# Designing a minibinder for a Fibrobacter PIN-like domain-containing protein

Target sequence: MKNIILIDYENLQVQNLDDVFEIDSEICVFIGALQKKVSALLVQSAQKFGNRLRWIPISLTGDNALDFHIAYYLGQMSLVVPKPFFHIVSKDTGFDALINYMKGLGFFIDRVESMVDIPLVKKMKEIKKDPVGFIKAKILTVSKPAKLKTLQSAIKKWLEVSDDGVANEIIDSLKKKNFLDIDEKGKVTYL

Starting binder: MERFDGFSEEEKRRRFFEFMKGFKGYDPDDETVYVYLKYFYEKYFGEDDGSLFEELYREVFAR

Predicted complex (target, then binder):
Amino acid sequence: MKNIILIDYENLQVQNLDDVFEIDSEICVFIGALQKKVSALLVQSAQKFGNRLRWIPISLTGDNALDFHIAYYLGQMSLVVPKPFFHIVSKDTGFDALINYMKGLGFFIDRVESMVDIPLVKKMKEIKKDPVGFIKAKILTVSKPAKLKTLQSAIKKWLEVSDDGVANEIIDSLKKKNFLDIDEKGKVTYL
Amino acid sequence: MERFDGFSEEEKRRRFFEFMKGFKGYDPDDETVYVYLKYFYEKYFGEDDGSLFEELYREVFAR
Repeated sequence: MKNIILIDYENLQVQNLDDVFEIDSEICVFIGALQKKVSALLVQSAQKFGNRLRWIPISLTGDNALDFHIAYYLGQMSLVVPKPFFHIVSKDTGFDALINYMKGLGFFIDRVESMVDIPLVKKMKEIKKDPVGFIKAKILTVSKPAKLKTLQSAIKKWLEVSDDGVANEIIDSLKKKNFLDIDEKGKVTYL
Repeated sequence: MERFDGFSEEEKRRRFFEFMKGFKGYDPDDETVYVYLKYFYEKYFGEDDGSLFEELYREVFAR
């Protein structure tokens, strides 16, 4: 799944992109024709993205020129990117009519007023802060796998990792906390 | 999709379920799909205990 992040830099001068580096993301930074400066922190943050990041300078001024370029890129990318997740980073509610139209066509699209408001970024921060707590909450609200192998697979899926070691560490922590027990046949009992 | 407090609870549920049907072609085991549909749910209903969302999610992706 590809997260496409379109930054209205004229409206909202984002200063770093570190929070979205580790998600499957591509970045388009739209630079208005009158924007004379770009943050050194943004440039430093952008360097590690390589081909995942594009600078899109708008060459001429005009009412809503940057907005029209964002709309053009949304239309083009919606045809060529399979199952995209679009994020418009801007405080300009003028995008919301287009956003609602594209949602009606079955696109994941929204506007956020900061990089940390992107839902997947919020999830990653929650996981980093307390991965055991995150998994406990998933078990309580989503699914209680009855078998060890199924529990391991669910944890890997919820964390979006391929490493069994991470899942086993979390299971061990849940056992020590008496939230579950696992018998010698791999049956999981939730306490 | 827009939060609308003038609808009855049953009508809100029906409208959000129809919205979710537009995403049936997605993999329900993809955690990203879950995260974004939960995000849209909370914008539509506000924060709650999550039981209604879990019911709707299972129902729309059943079979």

All structures and binding outcomes here are computed, not measured.

## D30N, L37H and Y39I

Problem: Do the binder replacements D30N, L37H and Y39I leave predicted binding unchanged?

Solution: No, it drops sharply, and the starting design remains the template, our running best. Loop residue D30 sits near the like-charged target E160. In helix 2, L37 contacts target F108, while Y39 hydrogen-bonds to target D110 and rests against P119. The variant has no reliable pose, and no single replacement can be blamed.

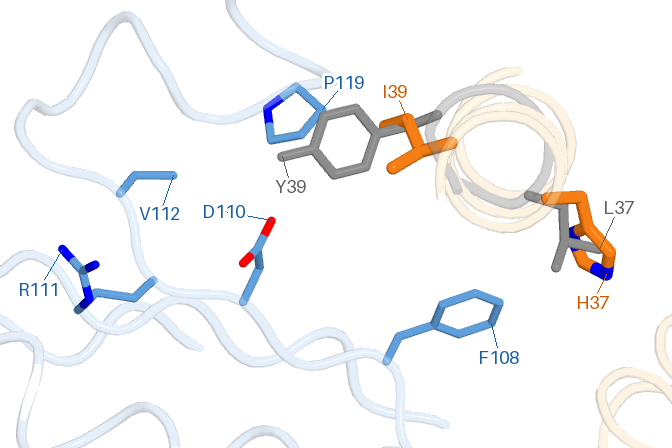
Y39I and L37H near target F108, D110 and P119, with old side chains gray, new ones orange and target residues blue. Each close-up shows one of several predicted models, with close polar atoms joined by dashes; the text follows the consensus of the predictions, so the two can differ.

## Y39T

Problem: Would ordering Y39T give me a better binder?

Solution: No, a worse one is predicted. Threonine only grazes target P119 and loses the hydrogen bond to target D110. It keeps a hydroxyl but probably lacks tyrosine's reach.

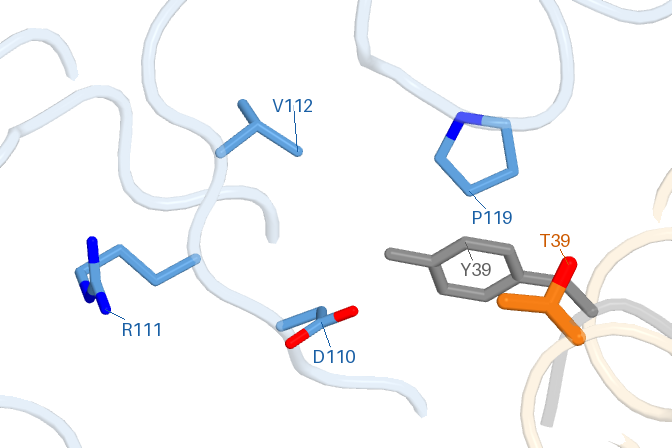
Y39T beside target D110 and P119.

## E54D

Problem: Any binding penalty from E54D?

Solution: Yes, a penalty is predicted. E54, in helix 3, leans on target V142, whereas the shorter aspartate just brushes target T141. Binder Y34 also loses V142. The charge is unchanged, so length seems to matter.

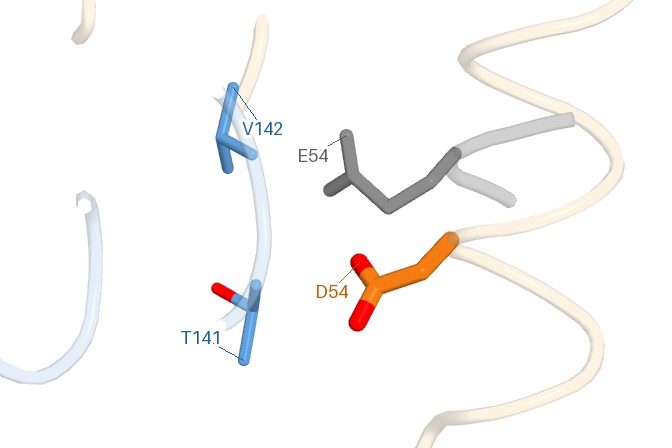
E54D beside target T141 and V142.

## E31Y

Problem: How does E31Y affect binding?

Solution: Very unfavourably, the model says. E31, in helix 2, forms salt bridges with target K123 and K138 and touches W158 and E160. Neutral tyrosine cannot make those bridges, which may be why no dependable pose emerges.

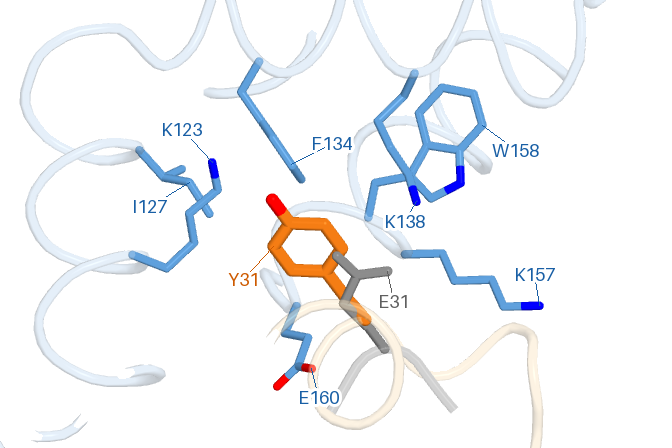
E31Y among target K123, K138, W158 and E160.

## Y26N

Problem: Up, down or flat: binding after Y26N?

Solution: Far down, by prediction. The loop residue Y26 lies against target M1, K83 and F108. Small, polar asparagine probably cannot cover that surface, and the binder's placement becomes uncertain.

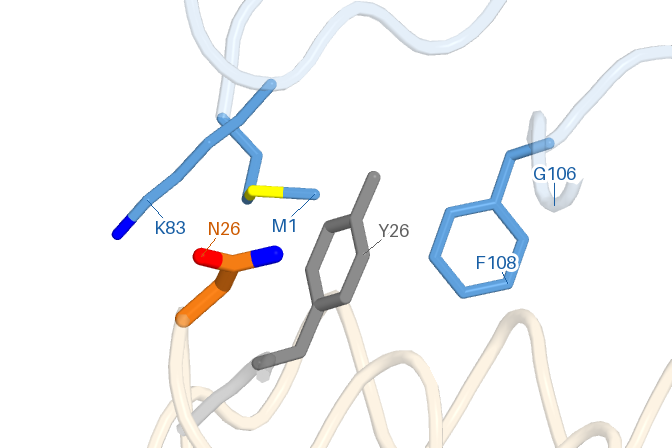
Y26N near target M1, K83 and F108.

## F23H, E31V and Y36H

Problem: Do F23H, E31V and Y36H together favour or disfavour binding?

Solution: They strongly disfavour it in the model. F23, in helix 1, covers target G106, F107 and F108. Y36, in helix 2, hydrogen-bonds to target N3 and H87 and nestles among F85, F108, P119 and L120. Both rings become smaller and more polar while E31's charge disappears. No reliable pose remains, and the effects cannot be separated.

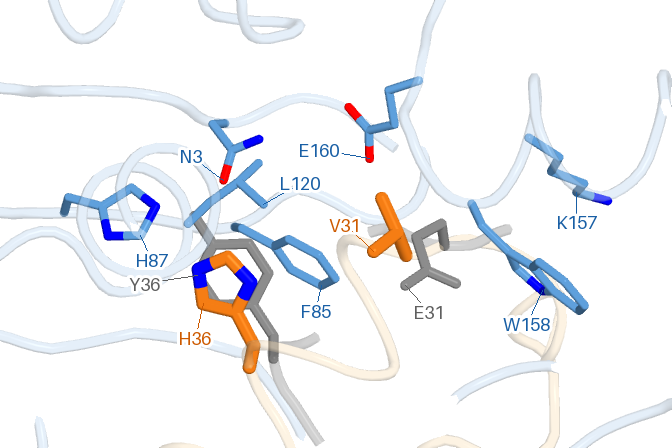
Y36H and E31V near target N3, F85, H87 and W158.

## T32D

Problem: Does T32D leave binding unchanged?

Solution: No, predicted binding goes up, and this variant becomes the template. T32, in helix 2, touches target F85 and hydrogen-bonds to E160. Aspartate keeps F85 and adds target M1 and L120, while binder Y26 gains a hydrogen bond to the target G106 backbone. These gains may outweigh placing a negative charge near E160.

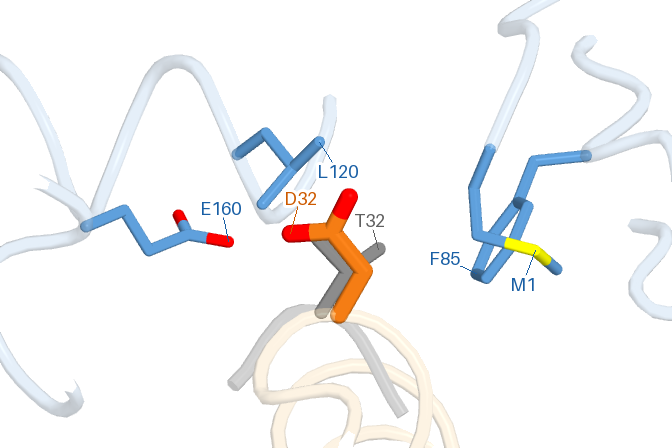
T32D among target M1, F85, L120 and E160.

## Y36E

Problem: Would ordering Y36E improve on the template?

Solution: No, expect a much worse binder. Glutamate keeps the hydrogen bond to target N3 but loses H87, F108 and P119. The pose shifts, and binder F23 slips off target G106 and F107. A charge probably suits this largely hydrophobic patch poorly.

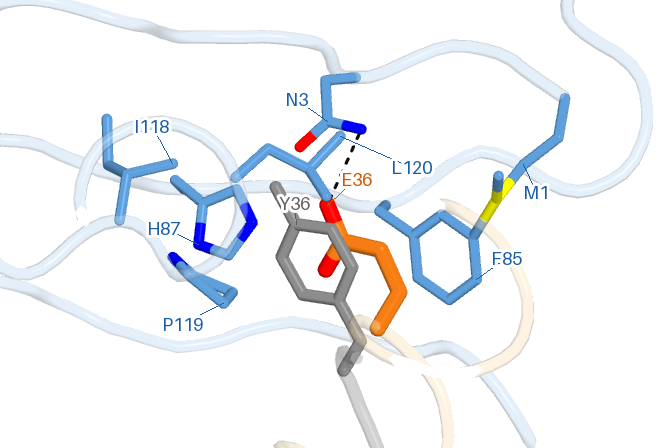
Y36E near target N3, F85, H87 and P119.

## V33A, Y36F and L37A

Problem: Any binding penalty from V33A, Y36F and L37A?

Solution: Yes, a large predicted one, with no trustworthy pose. All three helix 2 positions contact target F108 in the template. The alanines remove hydrophobic bulk and phenylalanine removes the hydroxyl that can bond to target N3 and H87. Either loss could contribute.

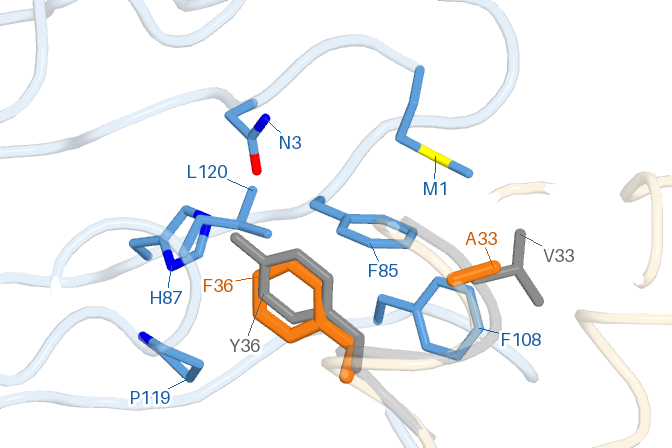
Y36F and V33A near target N3, H87 and F108.

## E31Y with D32 present

Problem: What is the effect of E31Y on the current template?

Solution: Predicted binding again suffers badly, and the pose is unresolved. Here E31 bridges to target K138 and touches W158 and E160. Neighbouring D32 apparently cannot stand in for its charge.

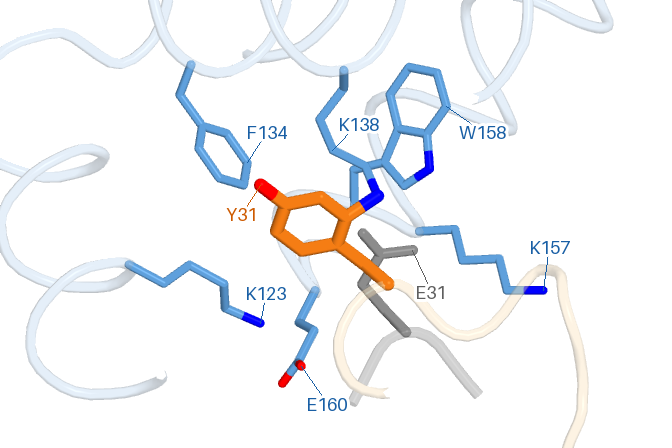
E31Y near target K138, W158 and E160.

## F23Y, V35L and F40Q

Problem: Up, down or flat: binding after F23Y, V35L and F40Q?

Solution: Up, by prediction, and all three enter the template. Y23 keeps the old ring's contacts and adds hydrogen bonds to the backbone of target K103 and F107. In helix 2, L35 meets target P119, L120 and K123, as valine does. Q40 trades phenylalanine's contact with target K103 and F108 for hydrogen bonds to K103 and D110. Binder D30 also gains a salt bridge to target K83. The new polar pairings plausibly help, but no replacement earns the credit alone.

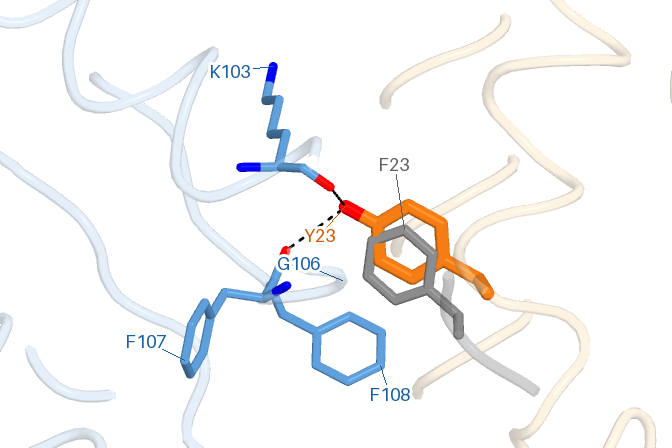
F23Y beside target K103, G106, F107 and F108.

## Y36M

Problem: Does Y36M favour or disfavour binding?

Solution: It strongly disfavours predicted binding. Methionine touches target F85 and F108, just as tyrosine does in this template, so local contacts don't explain the drop. Binder Y26 and D30 both lose target K83, hinting that the rigid ring helps position the binder.

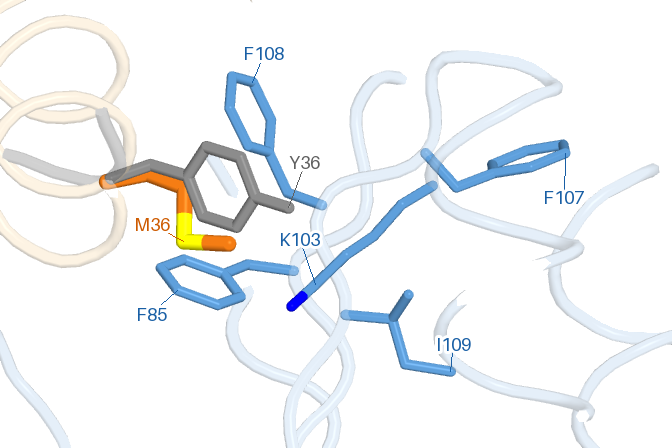
Y36M near target F85 and F108.

## E54D with Y23, L35 and Q40 present

Problem: Does E54D leave this template's binding unchanged?

Solution: No, computed binding goes down. E54 now rests against target T141, while aspartate makes only glancing contact with T141 and V142. Again it appears too short.

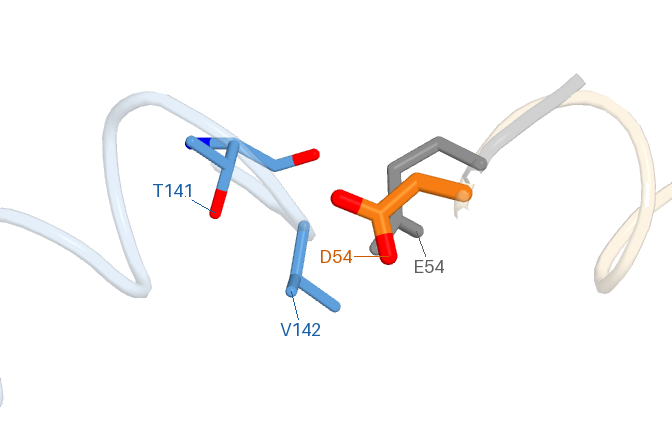
E54D next to target T141 and V142.

## Y23F, Y26W and E54R

Problem: Would ordering Y23F, Y26W and E54R give me a better binder?

Solution: No, a far worse one is predicted. F23 and W26 keep only target F108, giving up the tyrosines' hydrogen bonds to the target backbone at K103, G106 and F107. R54 adds contact with target L140, but binder D30 loses its bridge to target K83. The missing hydroxyls are plausible culprits, though nothing here isolates them.

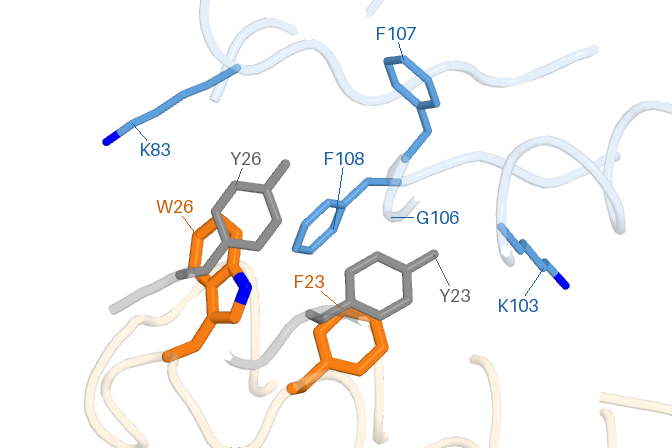
Y23F and Y26W near target K83, K103, G106, F107 and F108.

## E54Y

Problem: Any binding penalty from E54Y?

Solution: Yes, a heavy one in the model. Tyrosine keeps target T141 and adds A137 and L140, yet binder Y23 loses its contact with target F107 and its hydrogen bond to K103. Extra bulk on helix 3 may disturb the fit of helix 1.

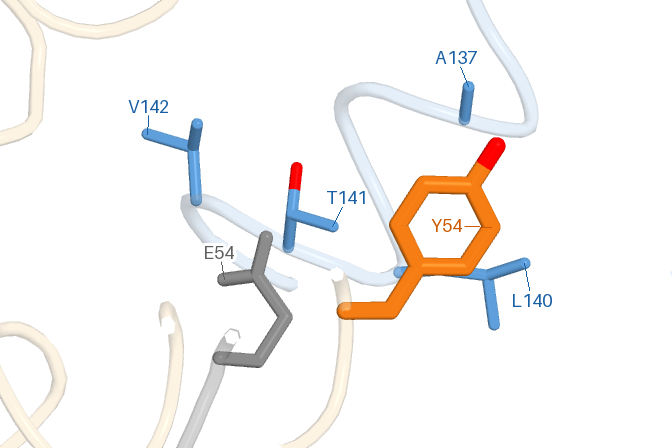
E54Y among target A137, L140, T141 and V142.

## G22A

Problem: How does G22A affect binding?

Solution: Favourably: predicted binding improves, and A22 joins the template. G22, in helix 1, scarcely reaches target G106, whereas alanine sits against target G104. Its methyl group probably fills a small gap, and alanine generally stabilises helices better than glycine.

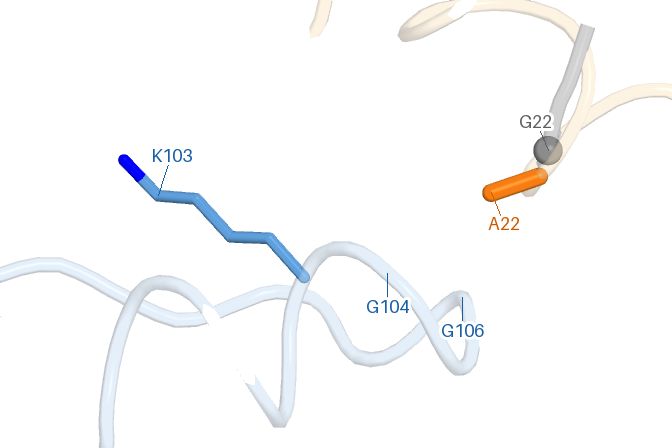
G22A near target K103, G104 and G106.

## Q40L

Problem: Up, down or flat: binding after Q40L?

Solution: Down, by prediction, so Q40 stays. Leucine touches target K103 but cannot make glutamine's hydrogen bonds to K103 and D110. Binder Y36 gains hydrogen bonds to the target backbone at F107 and I109, apparently without compensating. This charged spot seems to prefer a polar partner.

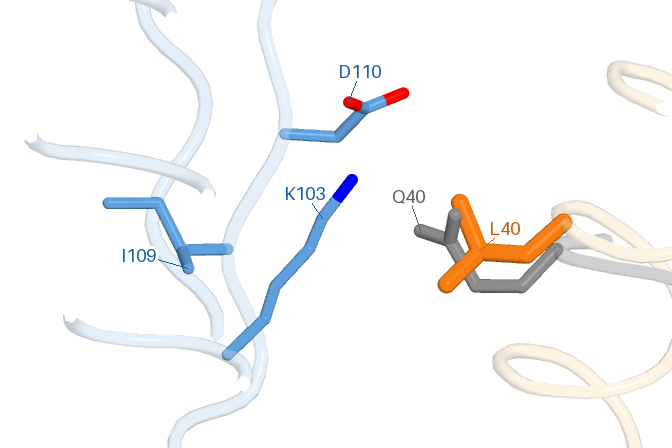
Q40L beside target K103, I109 and D110.

## The resulting design

The best design carries G22A, F23Y, T32D, V35L and F40Q. It is predicted to bind far better than the start, with a confidently modelled interface.

Final sequence: MERFDGFSEEEKRRRFFEFMKAYKGYDPDDEDVYLYLKYQYEKYFGEDDGSLFEELYREVFAR

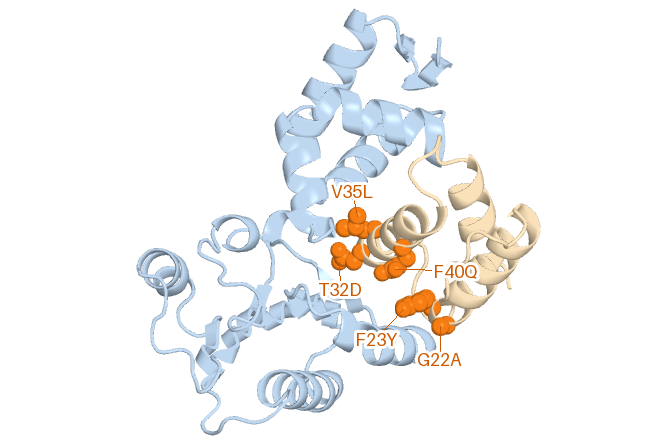
The final complex, with the target pale blue, the binder pale orange and side chains that differ from the start as orange spheres.

## What this target wants

The predictions favour aromatic rings around target F108. Binder Y23 and Y26 cover it while hydrogen-bonding to the nearby target backbone, and Y36 spans target F85 and F108. Binder V33 and L35 add hydrophobic contact, and A22 fits against target G104. The evidence for Y23, V33 and L35 comes only from combined replacements.

Around this core, the models favour polar side chains that reach their partners: binder E31 for target K123 and K138, Y39 and Q40 for target D110, and D32 beside target M1. At binder position 54, glutamate fares best of those tried.

The predictions argue against replacing Y36, shrinking Y26 or Y39, removing E31's charge, making position 40 hydrophobic, and shortening or enlarging E54. As E54Y suggests, more contact at one position can cost a better fit elsewhere.